Side-chain substitutions in a minibinder against a YwqK family antitoxin

The target was a YwqK family toxin-antitoxin system antitoxin from unclassified Flavobacteriales, possibly a single domain of the protein. The site was a largely β-strand surface where aromatic and aliphatic side chains lay among charged and polar ones. An 86-residue helical minibinder met it mainly through its first two helices and the loop between them. Every structure and binding effect described here was computed, and none was measured.

Target sequence: MKVFNYNSRHKIITGVIILFLAVYSFTGNRETTIYGTNGRIKQTGNIVNGKNHGKWIWYYSNGKKKMEGSFDMGLRVGEWKTYNQNEKIISSSFYQNDQLNGISTTWNSDGVIISKKKYINDKEVTTNYISSNR

Starting binder sequence: MSEEEVKQMLGFLQAKADYYDHLLRISPGELDEEEKKEIREEILEDLKIMEEIYKKQGKDGGIKEKYNKVYKMLSDNLIKLEKLFE

Modelled complex:
């Protein structure tokens, strides 16, 4: 019963929050936080002069980190990490100017590397022998 | 919506699409039914935002290639996810 009531209010509230942030996010430095239906933080980060800037973090409904990385005035930069529901890392990739630039690594749920690739400006360069099919 | 705002929204959506792709490629068996439903709703919301971008700006000009890439990534993510409910 409570879940069905949440479904309608959640969609309306979520839509209003997303639109509200899009309209007002261009006015200087603002921390923005969006909440999920359970009242926990869904995502948080800063917007500077209407652009995503600095550290951004996304969360699962259980409160654990889902994804984190940084923007430089709207462009992905630095290390971007994703996690499973238990906060174990599943991917790490490096970006510069919103392009893959550096090492991109993926792990399985046991913490074993299944892919490790090097990129220069979104283009994979051949790397040694780390593959799920060695 | 200005071109700059569209570019930023596409960058934001691309980050989410990359996340969905990694999760569904690497850990699909670890998702319980509630988690799969949440991700499905998130992808559908992101696709609705993509449709709004299309309606207001179209995909002409400097954003066309990125728009098509992000849309394809989200659509592929949804297809992969729907197979997990079978």
């Amino acid at each position: 019963m409570k879940v069905f009531n949440y479904n309608s209010r959640h969609k309306i509230i979520t839509g209003v929050i997303i639109l509200f942030l899009a309209v007002y996010s261009f006015t200087g430095n603002r921390e923005t936080t969006i909440y999920g239906t359970n009242g926990r933080i869904k995502q948080t980060g800063n917007i500077v002069n209407g652009k995503n800037h600095g550290k951004w973090i996304w969360y699962y409904s259980n409160g654990k980190k889902k994804m984190e990385g940084s923007f430089d005035m709207g462009l992905r930069v630095g290390e971007w990490k994703t996690y499973n529901q238990n906060e174990k890392i599943i991917s790490s990739s490096f970006y510069q100017n919103d392009q893959l630039n550096g090492i991109s690594t993926t792990w399985n749920s046991d913490g074993v590397i299944i892919s490790k690739k090097k990129y220069i400006n979104d283009k994979e360069v051949t790397t040694n022998y780390i593959s799920s099919n060695r | 919506m200005s071109e700059e705002e569209v570019k930023q929204m596409l960058g934001f959506l691309q980050a989410k699409a990359d996340y969905y792709d990694h999760l569904l490629r690497i850990s699909p068996g670890e998702l319980d039914e509630e988690e799969k439903k949440e991700i499905r709703e998130e992808i559908l919301e992101d696709l609705k935002i993509m449709e709004e971008i299309y309606k207001k700006q179209g995909k002409d000009g400097g954003i066309k290639e990125k728009y098509n890439k992000v849309y394809k990534m989200l659509s592929d993510n949804l297809i992969k996810l729907e197979k997990l409910f079978e």

Each design made one binder substitution in the incumbent, the best design up to that point.

K66Y, in helix 3, was predicted to destabilize the complex. The binder's lysine had formed a salt bridge with target D98, which an uncharged tyrosine could not maintain. That loss may have mattered, but the variant could not be placed reliably on the target.

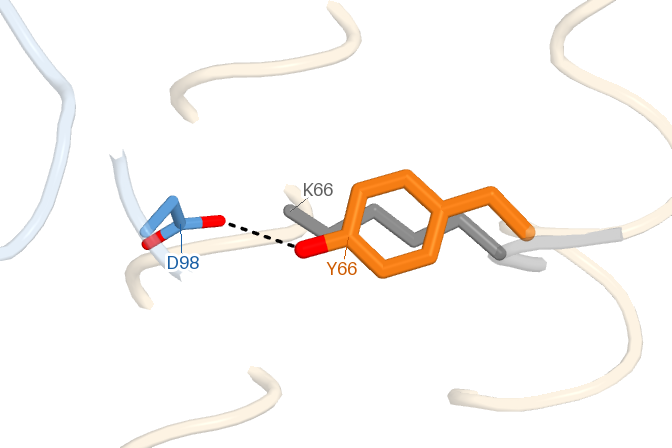
Binder K66Y near target D98, with the old side chain gray, the new one orange and target residues blue, as in all close-ups. Only one of the repeated predictions is pictured each time, with dashes for its possible hydrogen bonds; only those that persist from model to model count as bonds in the text.

I26V, in helix 1, likely gave a poorer interface than the incumbent's. The isoleucine had rested against target I90 and T106. Valine is one carbon shorter and may have fallen short of them, although no dependable bound structure emerged to confirm this.

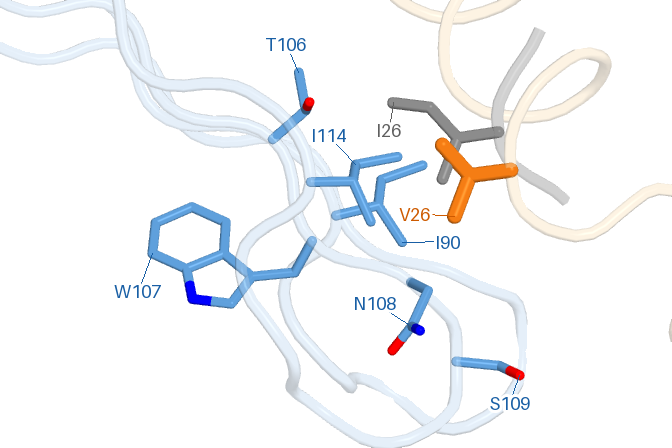
Binder I26V with target I90, T106, N108 and S109.

For Q8W, in helix 1, binding was expected to fall. The glutamine had lain against target K51 and hydrogen-bonded to the backbone of target N52. A bulky indole is a poor substitute for a flexible amide, though the variant's placement was too uncertain to establish the cause.

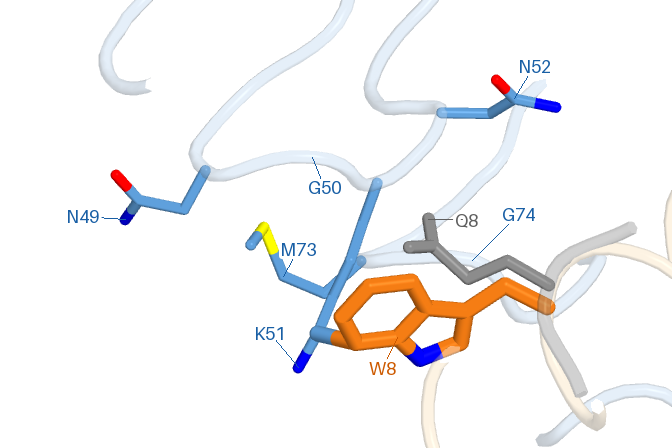
Binder Q8W with target K51, N52, M73 and G74.

The E30Y variant, altered in the loop after helix 1, showed poorer predicted binding. The glutamate had hydrogen-bonded to target N84 and S109, and an aromatic ring may have fitted badly among these small polar groups. No trustworthy binding mode was found, and the starting design remained the incumbent.

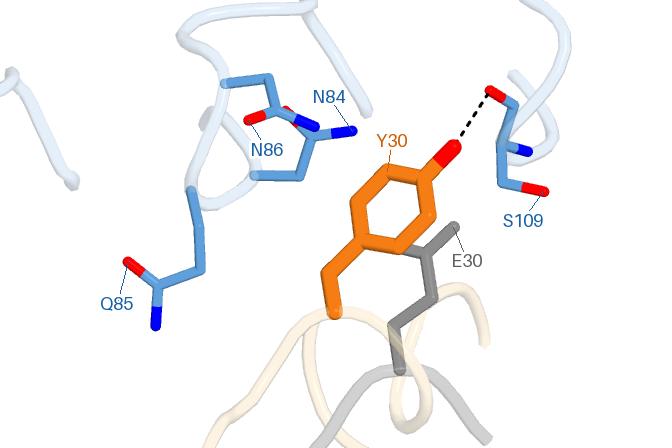
Binder E30Y with target N84, Q85, N86 and S109.

A15L, in helix 1, was predicted to stabilize the complex greatly and became the incumbent. Alanine had reached only target W80, whereas leucine also contacted target M67, R76 and Y95. The larger nonpolar side chain apparently filled space that a methyl group had left open.

The binder also shifted. Its Q8 moved from target K51 to L75, its F12 exchanged target W56 for M67, and its G11 backbone gained a hydrogen bond to target R76. The salt bridge from binder E4 to target K51 was lost. The gain may therefore have reflected both local packing and the new seating of the helix.

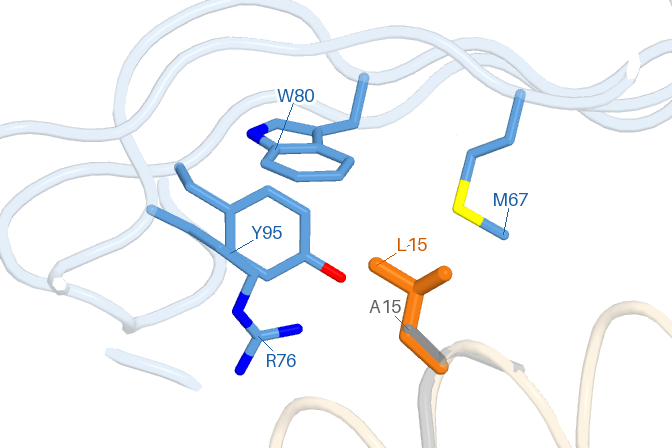
Binder A15L with target M67, R76, W80 and Y95, the old binder overlaid on the new pose.

E42Y, in helix 2, likely made the interface far worse than the incumbent's. The glutamate had formed a salt bridge with the target's K66. Tyrosine removed the negative charge and added bulk, and either could have been responsible, since the variant had no reliable docked position.

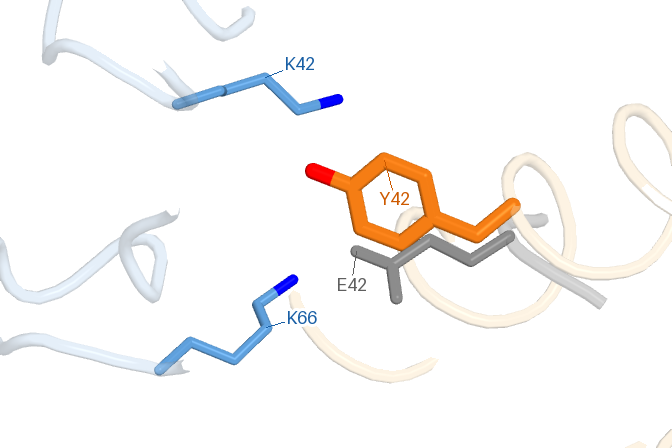
Binder E42Y with target K42 and K66.

For S27H, in the loop after helix 1, binding was expected to fall sharply. Serine had only grazed target Q85 and S109. Histidine lay against target I90, N108 and S109, and binder E30 gained a hydrogen bond to target N84. These added contacts did not explain the decline, though the ring may have crowded the loop.

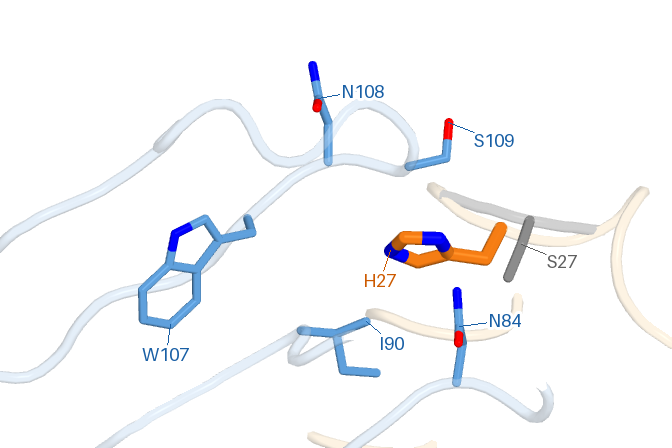
Binder S27H with target N84, I90, N108 and S109, the old binder overlaid on the new pose.

The K16E variant, altered in helix 1, showed much poorer predicted binding. Lysine had made only marginal contact with target M67. Glutamate formed a salt bridge with target K11, but with the binder in a different pose. The charge reversal thus came with a rearranged interface, for which the new ion pair evidently did not compensate.

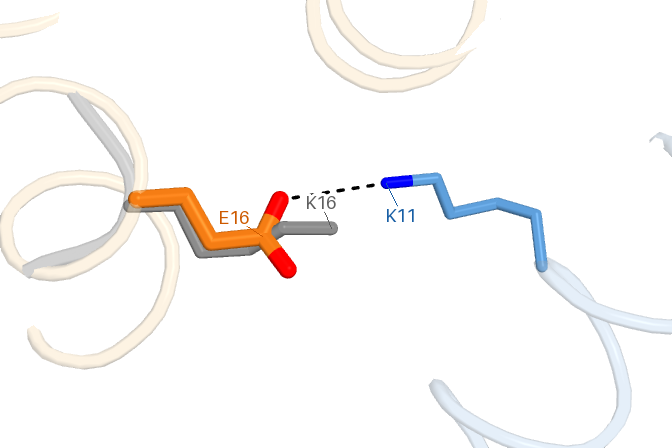
Binder K16E with target K11, the old binder overlaid on the new pose.

I26M was predicted to destabilize the complex. In this incumbent the isoleucine contacted target I90 and N108, and its backbone hydrogen-bonded to target S109. Methionine gave up these contacts for one with target I114. Together with the earlier valine result, this suggested that the position needed isoleucine's particular length and branching as well as its hydrophobicity.

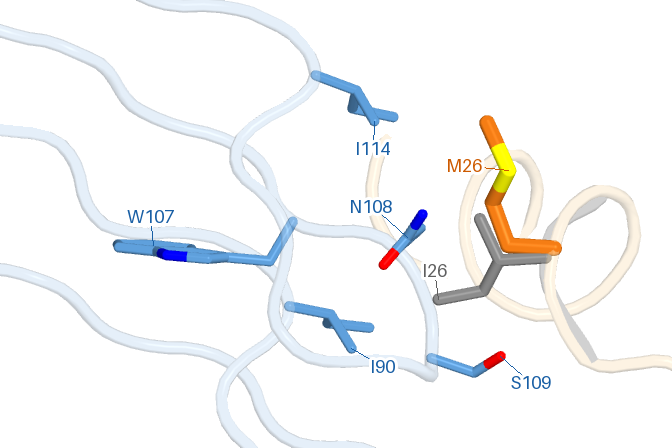
Binder I26M with target I90, N108, S109 and I114.

F12Y, in helix 1, likely produced a far weaker interface than the incumbent's. Phenylalanine had nestled among target W58, M67 and W80. The variant bound in another orientation, with tyrosine against target I34 and hydrogen-bonded to the backbone of target Y35. The original nonpolar patch probably could not accommodate the added hydroxyl.

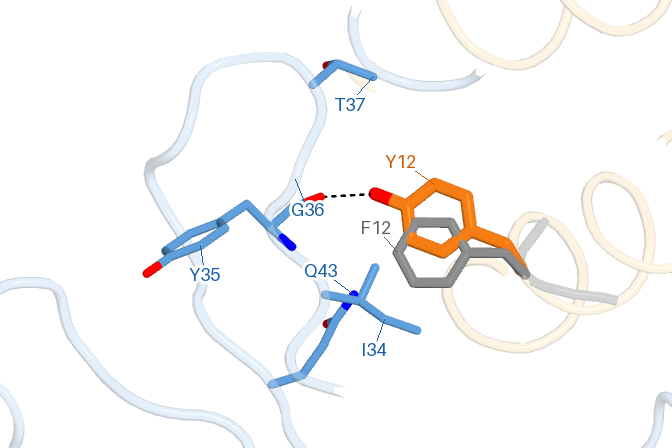
Binder F12Y with target I34, Y35 and Q43, the old binder overlaid on the new pose.

For E30D, binding was expected to hold at about the same level, and the incumbent was retained. Both residues hydrogen-bonded to target Q85 through their backbone, an interaction that need not depend on side-chain length. The position seemed to accept either acid, whereas tyrosine had fared worse in the starting design.

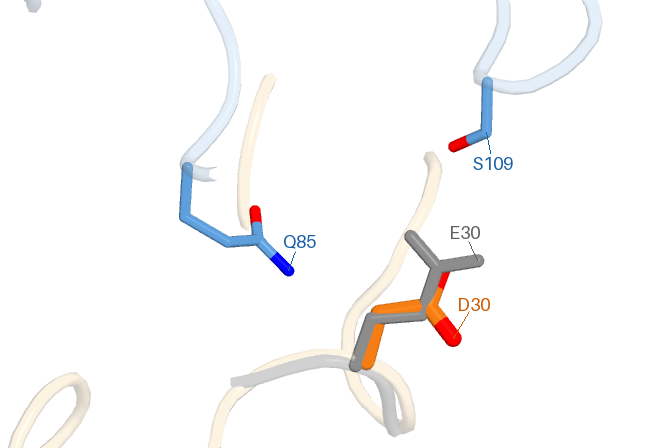
Binder E30D with target Q85 and S109.

The G11W variant, altered in helix 1, showed much poorer predicted binding. The glycine backbone had hydrogen-bonded to target R76, implying a close approach with little room for an indole. Crowding was a plausible cause, but the variant's position on the target remained unresolved.

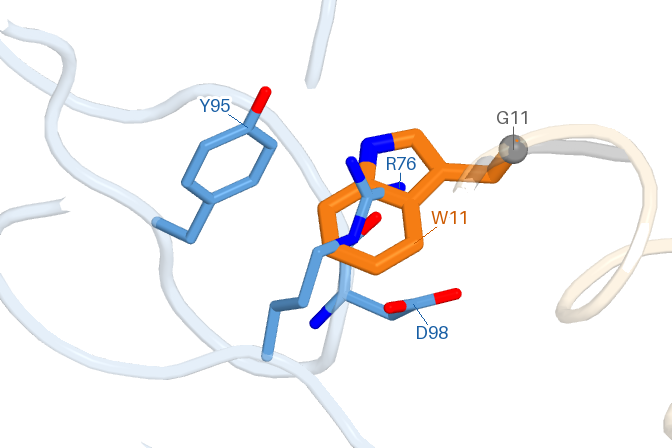
Binder G11W with target R76, Y95 and D98, the variant overlaid on the earlier design's pose.

K16Q was predicted to destabilize the complex severely. Glutamine, like lysine, only brushed target M67, yet the binder shifted. Direct contacts did not account for the result. Both replacements here removed a positive charge and moved the binder, so the lysine may have helped set its orientation indirectly.

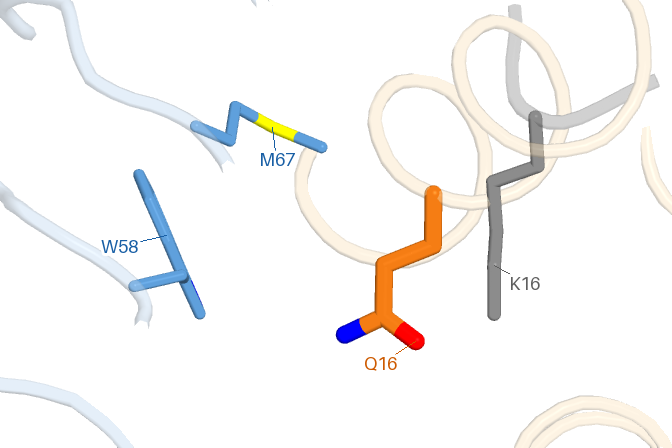
Binder K16Q with target W58 and M67.

Y19F, in helix 1, likely gave a better interface than the incumbent's, and it was carried forward alongside A15L. Tyrosine had hydrogen-bonded to target Y60 and contacted target K66, M67, T82 and I90. Phenylalanine lost the hydrogen bond and the M67 contact but kept the other three. Burying a hydroxyl means stripping away its water, and the bond to Y60 may not have repaid that cost.

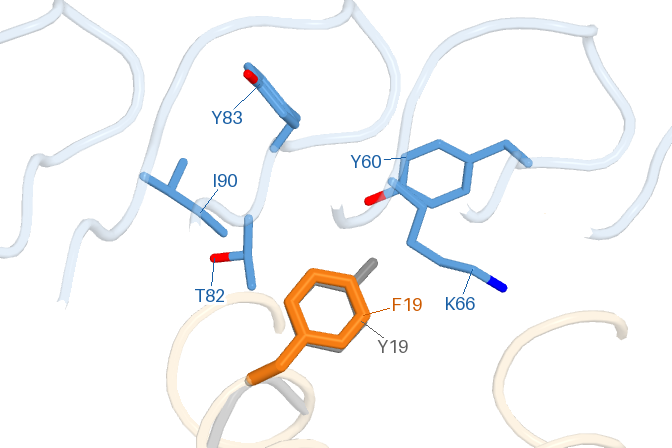
Binder Y19F with target Y60, K66, T82 and I90, the old binder overlaid on the new pose.

For F12E, binding was expected to fall steeply. Glutamate lost the ring's contacts with target W58, M67 and W80 and merely skimmed target N52. As the binder shifted, its Q8 left target L75, its L23 left target I90, and its G11 lost the hydrogen bond to target R76. As with tyrosine, a more polar group here appeared to dislodge an anchor for the whole helix.

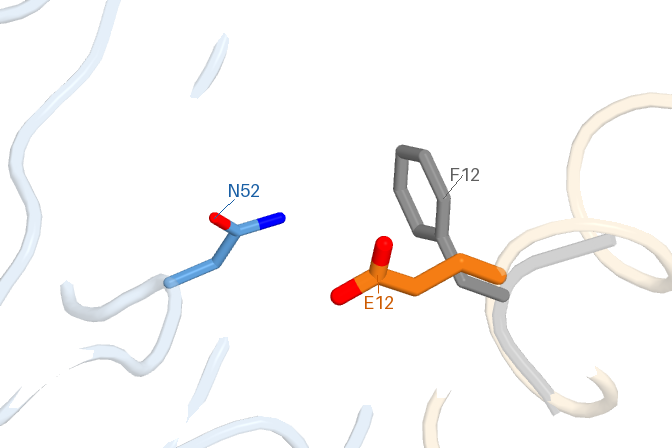
Binder F12E with target N52, the old binder overlaid on the new pose.

The H22V variant, altered in helix 1, showed much poorer predicted binding. Histidine had hydrogen-bonded to the backbone of target I90 and W107 while contacting target I90, T106 and I114. Valine retained only the packing with I90 and T106. The binder shifted, and its L31 lost contact with target Q85. The imidazole probably supplied both reach and polar anchoring that valine lacked.

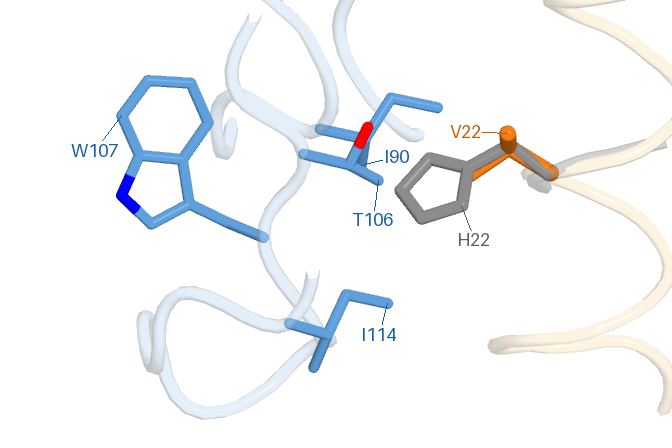
Binder H22V with target I90, T106, W107 and I114.

The best design overall was A15L+Y19F. It was predicted to bind far better than the starting design, and its interface was modelled with confidence.

Final binder sequence: MSEEEVKQMLGFLQLKADFYDHLLRISPGELDEEEKKEIREEILEDLKIMEEIYKKQGKDGGIKEKYNKVYKMLSDNLIKLEKLFE

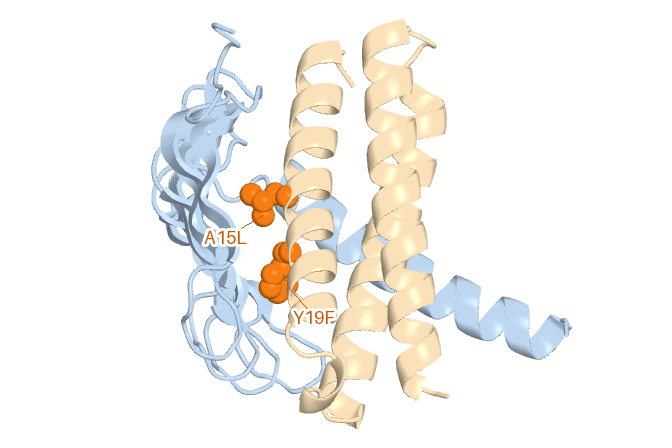
The final complex, with the target pale blue, the binder pale orange and the side chains changed by A15L+Y19F as orange spheres.

For this target, the predictions favored a nonpolar core along binder helix 1. It consisted of F12 against target W58, M67 and W80, L15 against target M67, W80 and Y95, and F19 against target K66, T82 and I90. Leucine outperformed alanine at position 15, and phenylalanine outperformed tyrosine at both 12 and 19. Further along, the preferred binder residues were the hydrogen-bonding H22 and the branched I26, both beside target I90.

Around that core, the predictions favored keeping binder G11 and S27 small, K16 positive and E42 paired with the target's K66, while either acid served at position 30. They argued against polar groups at position 12, and against the aromatic residues tried at binder positions 8, 11, 27, 30, 42 and 66, although 8, 30 and 66 were given aromatics only in the starting design. Extra contacts alone did not ensure better predicted binding, and added bulk helped only where leucine extended into the nonpolar patch around target W80.